# Exploring substitutions in a nanobody against a DUF2283 protein

The target, a DUF2283 domain-containing protein from Methanosarcinaceae: MVQKVISRKGDTSDYDMENDSFFAYSSKMKYKSSIDINGIILDVAEDNSIMGVEILDVSNRLGVSKFDMKNYKSLEMTVDISENVIEVEITFGILKRNRPIPHVVAATALNSMHLPEGSGSLAVVA

The starting nanobody: QLQLVESGGGLVQPGGSLRLSCEASGFINNRPNIYWYRQAPGKQRELVAFILALGSTEYADSVKGRFTISRDNAKNTVYLQMNSLRPEDTAIYYCAKYGSIGGQLIIYWGKGTPVTVSS

Folding the sequences together gives this model.
């Protein structure tokens, strides 16, 4: 079976500096449920597509300061779903002095909810 | 089997050009996010550029304007076009893909392709 890549443009994002949490989503989708992928929370729409993300402890996971995180410019999330696993990878664009390390968080969990196989992306520009 | 294979490195004079290729296979996503790193002798590996699934690109300041990253999804290949090469660009160039085990970030590395810029 050929996997399809579904991409979406998110229209809402925010960094909560006090709680060190980040969220992004597409407000055009109807929310159904959320899945916790080891601290990266995926928001699932009624059509079983991924519509959003919430990341706890985000500055620590990225290895940046909270001030750096407040200056984020963009993110792109990719979610890859196979029969057995869900993989999520998020790359942040952060306005910062040149650093040798990337601004990536990722996590993997079992596809215990049997979500449809495929790949999807969510992109947000702040 | 997850694989990243770099090619296209070589010896070139300052001001010259090279195009590196990174062929990715075995990943669930047929448009994986690909990161180019380089490592000069005696130095730590450093990020050079990356291209994301939706086509967004970023570059280290040291290569901005000289290097261009692109993707051919039909061939599962990412290219790094390196123009106006300088001696300080001499390094082994690696392509990389991030993944995870549970909540732990990991990196899949290619074997590297050496680039030498010298007169």
């Amino acid at each position: 079976m050929v996997q399809k890549v579904i991409s979406r443009k998110g229209d809402t994002s925010d960094y909560d500096m006090e709680n060190d949490s980040f969220f992004a989503y597409s407000s055009k989708m109807k929310y159904k449920s959320s899945i916790d992928i080891n601290g990266i929370i995926l928001d699932v729409a009624e059509d079983n597509s991924i519509m959003g993300v919430e990341i706890l402890d985000v500055s620590n996971r990225l290895g940046v300061s909270k001030f750096d995180m407040k200056n984020y410019k963009s993110l792109e999330m990719t979610v890859d779903i196979s029969e057995n696993v869900i993989e999520v990878e998020i790359t942040f664009g952060i306005l910062k002095r040149n650093r040798p390390i990337p601004h990536v968080v990722a996590a993997t969990a079992l596809n215990s909810m049997h979500l449809p196989e495929g790949s999807g992306s969510l992109a947000v520009v702040a | 089997q997850l694989q990243l294979v770099e090619s296209g490195g070589g010896l070139v004079q300052p001001g010259g050009s090279l195009r590196l290729s990174c062929e990715a296979s075995g990943f669930i996503n047929n448009r994986p996010n690909i990161y180019w790193y380089r490592q000069a002798p005696g130095k730590q590996r450093e990020l050079v550029a990356f291209i994301l699934a939706l086509g967004s690109t970023e570059y280290a300041d040291s290569v901005k304007g000289r290097f261009t990253i692109s993707r051919d999804n039909a061939k599962n290949t990412v290219y790094l076009q390196m123009n106006s090469l300088r001696p300080e660009d001499t390094a082994i160039y690696y392509c990389a893909k991030y993944g995870s085990i549970g909540g732990q970030l990991i990196i899949y590395w290619g074997k590297g392709t050496p680039v030498t810029v010298s007169s």

The site lies mostly on the target's β-strands, where acidic Glu76, Asp80 and Glu89 accompany a nonpolar stretch that includes Pro102, Val104 and Ala106. All three binding loops of the nanobody, CDR1 to CDR3, reach this surface. Every structure and effect here comes from computer predictions, and none is measured. Substitutions are always in the nanobody, and each mutant is compared with the working design, the best so far.

## p.Leu52Asn + p.Gly102Lys

Leu52 in CDR2 rests against target Glu76 and Thr91, while Gly102 in CDR3 shares a backbone hydrogen bond with target Thr108. This mutant is expected to be a much weaker binder. It cannot be placed reliably on the target, so contacts do not reveal which substitution is responsible.

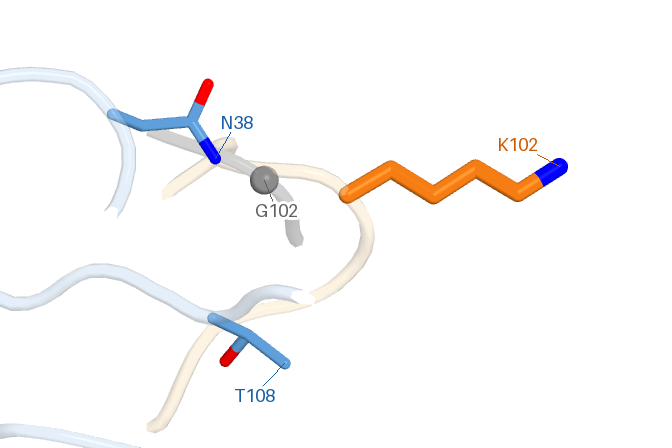
p.Gly102Lys laid onto the earlier design's pose, with the old residue gray, the new one orange, and target Asn38 and Thr108 blue. Only one of the repeated predictions is pictured each time, with dashes for its possible hydrogen bonds; the text follows the consensus of the predictions, so the two can differ.

## p.Asn29Ser + p.Asn30Lys

In CDR1, Asn29 lies against target Asp80 and hydrogen-bonds to it, and Asn30 grazes target Val5. The pair is expected to enhance affinity, and both substitutions enter the working design. Ser29 only brushes Asp80 and Lys30 has no steady partner, so contacts do not explain the gain. Added positive charge may suit the acidic site.

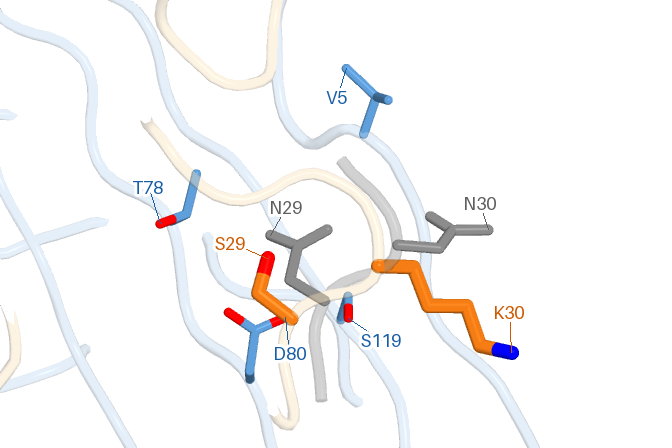
p.Asn29Ser + p.Asn30Lys, with target Val5, Thr78, Asp80 and Ser119.

## p.Ala53Tyr + p.Tyr98Val

Ala53 in CDR2 hydrogen-bonds through its backbone to target Glu76, and Tyr98 in CDR3 covers target Pro102 and Val104. A much weaker binder is expected. Tyr53 reaches target Val5, Thr78 and Ser121, while Val98 keeps Val104 but trades Pro102 for target Glu89. Crowding at 53 or the missing ring at 98 could outweigh the new contacts.

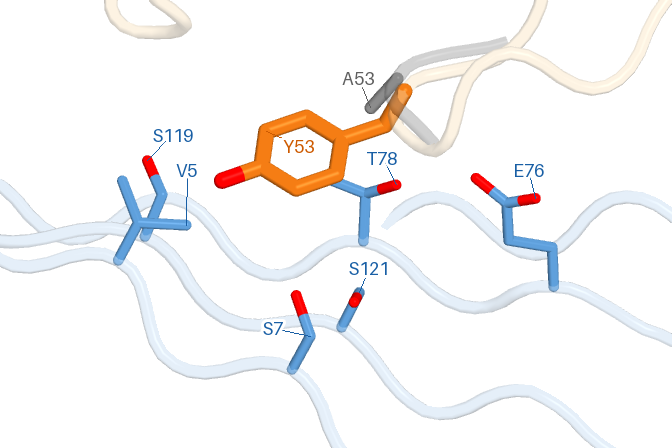
p.Ala53Tyr, with target Val5, Glu76, Thr78 and Ser121.

## p.Ser56Lys + p.Ile101Leu

Ser56 in CDR2 lightly touches target Glu76, and Ile101 in CDR3 has no lasting contact. Together the substitutions are expected to reduce affinity sharply. Lys56 hydrogen-bonds to target Ser74 and Leu101 still has no partner, which leaves the loss unexplained.

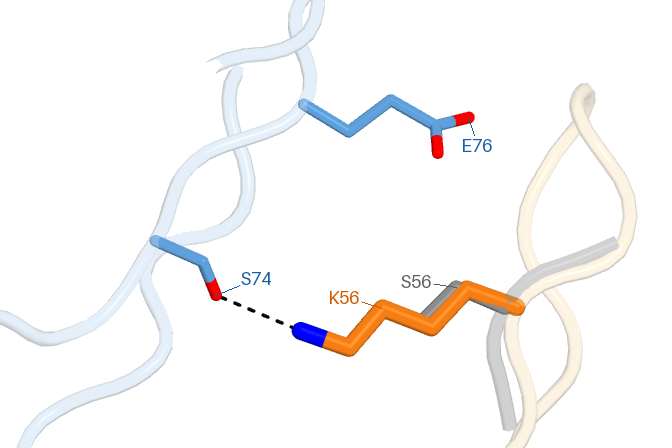
p.Ser56Lys, with target Ser74 and Glu76.

## p.Leu105Lys

Leu105 in CDR3 leans on target Val104. With lysine here, the nanobody is expected to be a far weaker binder. Lys105 keeps that contact and bonds to the valine's backbone, but nanobody Gly102 and Gly103 lose their hydrogen bonds to target Thr108 and Arg61. A charge beside this nonpolar patch may unsettle the loop.

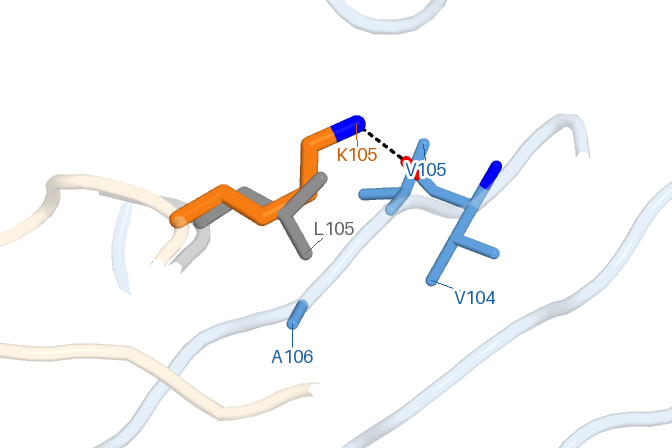
p.Leu105Lys, with target Val104, Val105 and Ala106.

## p.Ser29Gly + p.Leu54Gly

Ser29 skims target Asp80. Leu54 in CDR2 sits against target Glu76 and Ser121, its backbone bonded to the glutamate. This combination is expected to reduce affinity greatly. Gly54 keeps the bond but loses the packing, and Gly29 makes only glancing contacts. Two glycines may also loosen the loops, raising the cost of ordering them on binding.

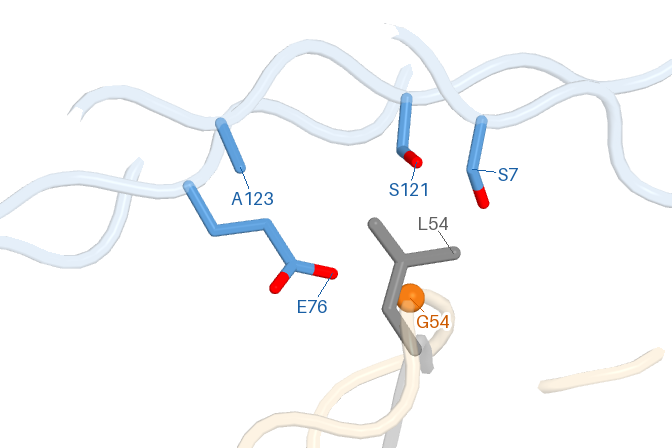
p.Leu54Gly, with target Ser7, Glu76, Ser121 and Ala123.

## p.Tyr35Trp

Tyr35 in CDR1 hydrogen-bonds to target Thr91 and contacts target Pro102 and Val104. The mutant is expected to be a stronger binder and becomes the working design. Trp35 gives up the hydrogen bond but lies against all three residues, and its broader ring probably covers this largely nonpolar patch better. Elsewhere, nanobody Leu105 gains target Val105 and Ala106, nanobody Ser56 bonds to target Glu76, and framework Leu47 leaves Pro102.

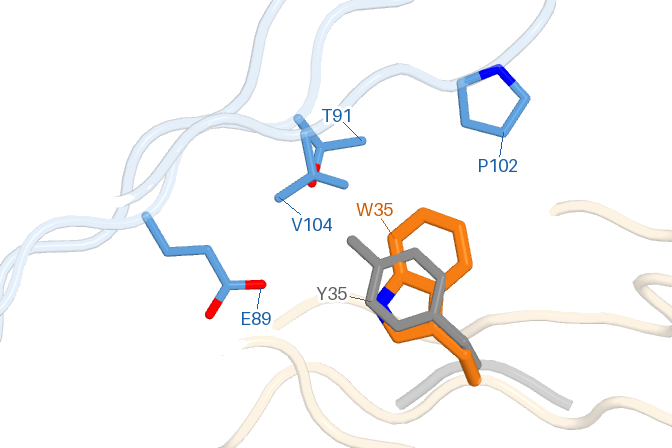
p.Tyr35Trp, with target Glu89, Thr91, Pro102 and Val104.

## p.Leu52Asn

Leu52, still against target Glu76 and Thr91, now changes alone. The substitution is expected to reduce affinity severely, and no reliable pose emerges. Asparagine is similar in size but polar, suggesting that nonpolar contact matters here. This change could account for the first mutant's result without any help from p.Gly102Lys.

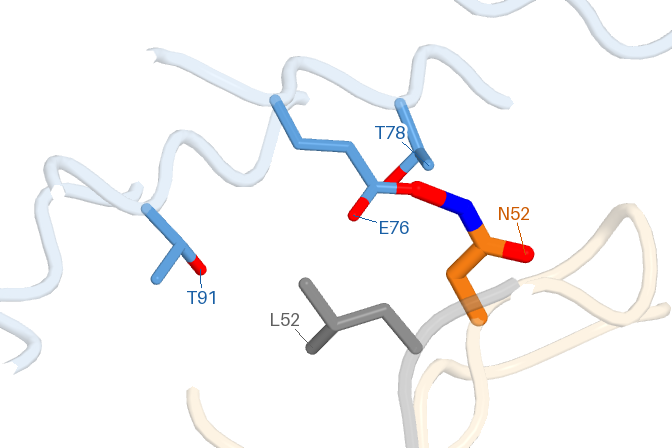
p.Leu52Asn, with target Glu76, Thr78 and Thr91.

## p.Trp35Asn

Trp35 spans target Thr91, Pro102 and Val104. The asparagine mutant is expected to be a much weaker binder, and its placement is uncertain. Set beside tyrosine and tryptophan, this result suggests that a small polar group cannot stand in for a broad aromatic surface.

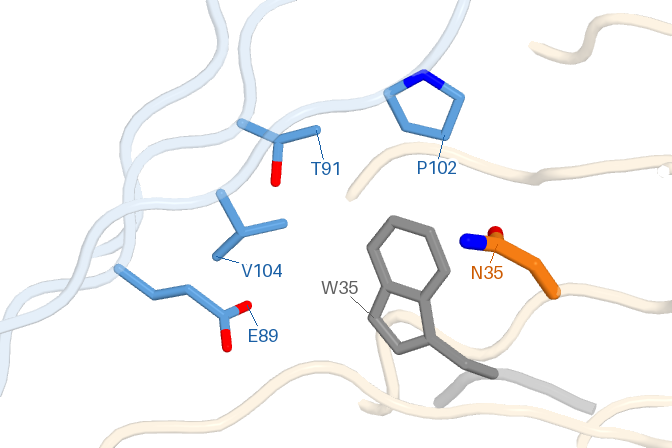
p.Trp35Asn, with target Glu89, Thr91, Pro102 and Val104.

## p.Ile28Lys + p.Gly102Leu

Ile28 in CDR1 nestles among target Asp80, Ser82, Val85 and Glu87, and Gly102 pairs with the backbone of target Thr108. These changes are expected to reduce affinity markedly. Lys28 retains only Ser82, forming no salt bridge with the nearby acids, and Leu102 loses hold of the target. Either loss could be the cause.

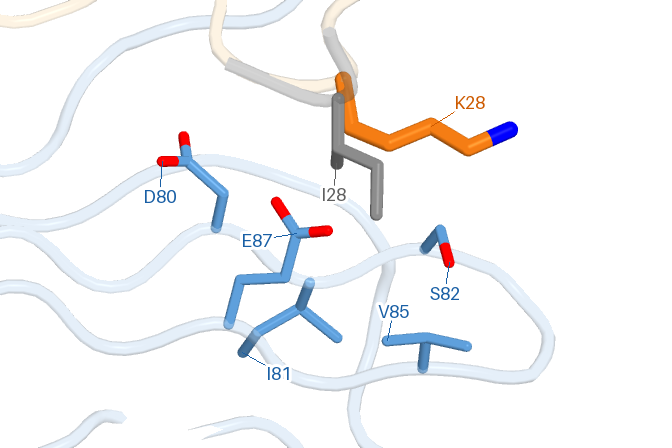
p.Ile28Lys, with target Asp80, Ser82, Val85 and Glu87.

## p.Ser100Arg

Ser100 in CDR3 fits against target Ala106 and Ala107 and hydrogen-bonds to target Ala107 and Thr108. Arginine is expected to make a far weaker binder. No dependable pose is found. Serine's short hydroxyl-bearing side chain probably reaches the target backbone in a space too tight for arginine.

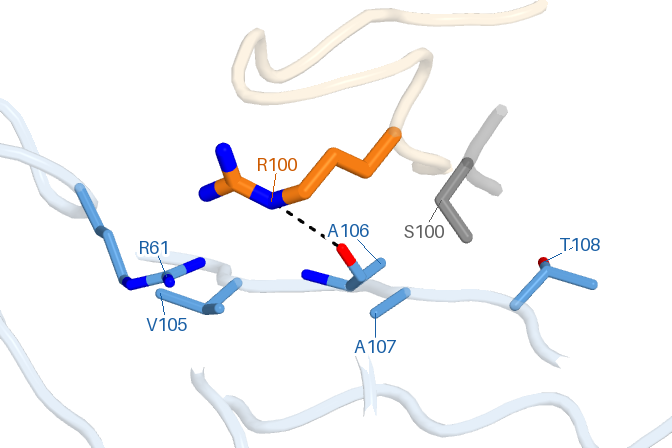
p.Ser100Arg, with target Arg61, Ala106, Ala107 and Thr108.

## p.Leu105Gln

Leu105 now lies along target Val104, Val105 and Ala106. This mutant is expected to be a weaker binder. Gln105 bonds to the backbone of Val104 and Ala106 but packs only against Val105, and nanobody Ser100 loses its bonds to the target backbone. As with lysine, new polar contacts seem a poor exchange for leucine's fit.

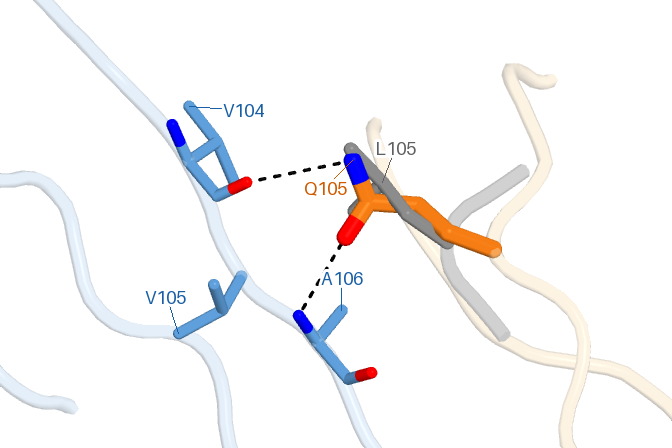
p.Leu105Gln, with target Val104, Val105 and Ala106.

## p.Ala53Lys

In the working design, Ala53 just grazes target Glu76 and Thr78. Lysine is expected to reduce affinity substantially. It forms a salt bridge with target Asp80 and contacts target Val5 and Thr78, yet nanobody Ser100 loses its hydrogen bonds. A large residue here may shift the whole nanobody, which would also fit the earlier mutant containing Tyr53.

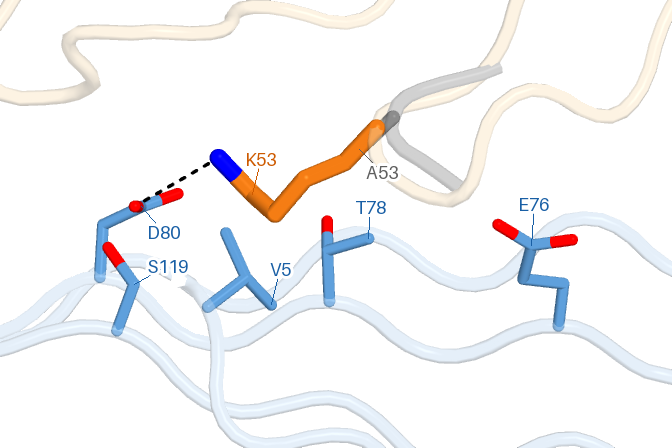
p.Ala53Lys, with target Val5, Glu76, Thr78 and Asp80.

## p.Gly103Leu

Gly103 in CDR3 hydrogen-bonds through its backbone to target Arg61. Affinity is expected to stay about the same, so the working design keeps glycine. Leu103 preserves the bond and reaches target Asn38, while nanobody Leu105 slips off target Val105. There appears to be room for a side chain, with little net benefit.

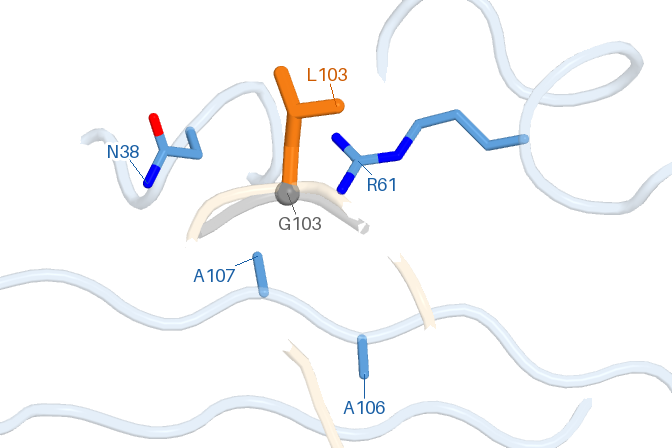
p.Gly103Leu, with target Asn38, Arg61, Ala106 and Ala107.

## p.Ser29Thr + p.Tyr98Gln

Ser29 now hydrogen-bonds to target Asp80, and Tyr98 rests on target Val104. The result is expected to be a much weaker binder, with no trustworthy pose to inspect. Both mutants lacking Tyr98 fare badly, hinting that its ring matters, although each carries a second substitution.

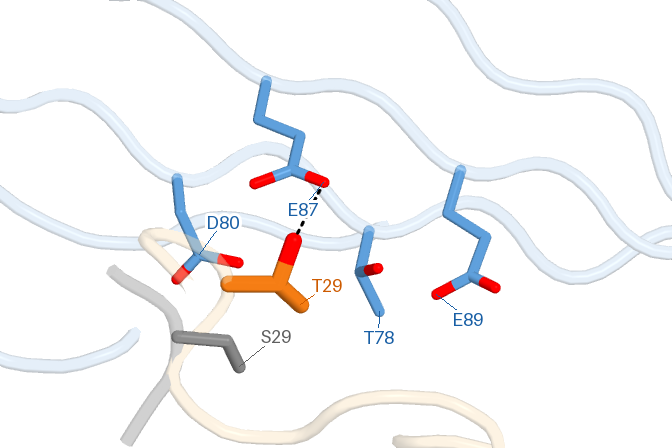
p.Ser29Thr, with target Thr78, Asp80, Glu87 and Glu89.

## p.Leu54Ile + p.Gly102Arg

Leu54 contacts target Glu76 and Ser121, and Gly102 bonds to target Thr108. Replacing both is expected to reduce affinity steeply. Ile54 still touches Glu76 but loses Ser121 and its own backbone hydrogen bond, while Arg102 finds no stable partner. Branching close to the backbone at 54 or bulk at 102 could distort the loops.

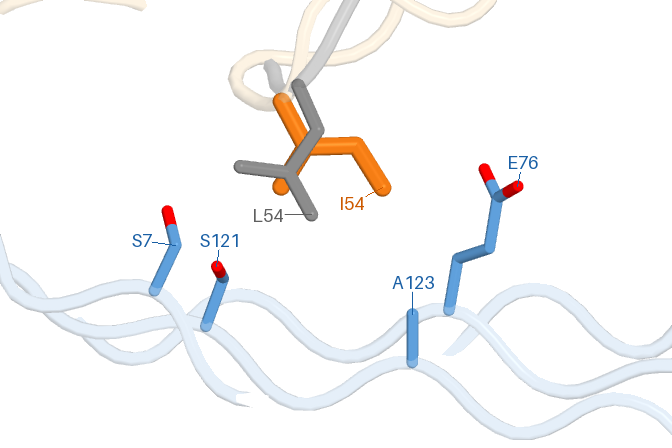
p.Leu54Ile, with target Ser7, Glu76, Ser121 and Ala123.

## The final design

The best design carries p.Asn29Ser + p.Asn30Lys + p.Tyr35Trp. It is expected to be a much stronger binder than the starting nanobody, and its interface is predicted with confidence.

Final sequence: QLQLVESGGGLVQPGGSLRLSCEASGFISKRPNIWWYRQAPGKQRELVAFILALGSTEYADSVKGRFTISRDNAKNTVYLQMNSLRPEDTAIYYCAKYGSIGGQLIIYWGKGTPVTVSS

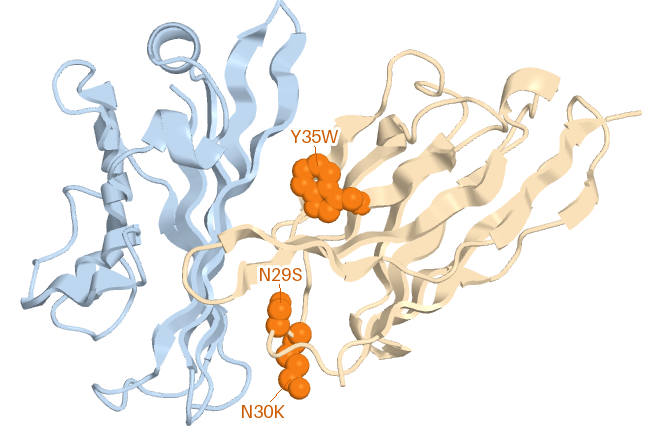
The final complex, with the target pale blue, the nanobody pale orange, and side chains that differ from the start as orange spheres.

## What this target wants from a binder

The predictions favor a broad aromatic ring at nanobody position 35, over target Thr91, Pro102 and Val104. They also favor nonpolar leucines at 52 and 105, a small residue at 53, and serine at 100 to bond with target Ala107 and Thr108. Single substitutions support each of these choices.

Paired substitutions give less certain support to nanobody Ser29 with Lys30, and to keeping Ile28, Leu54, Tyr98 and Gly102. Nanobody Asn33 and Lys97 make a hydrogen bond and a salt bridge with target Glu89, but remain untested.

The predictions argue against polar replacements at 35, 52 and 105, and against long, charged side chains at 53 and 100. They tend to favor preserving the hydrogen bonds between CDR3 and the target over adding a new polar contact, even a salt bridge.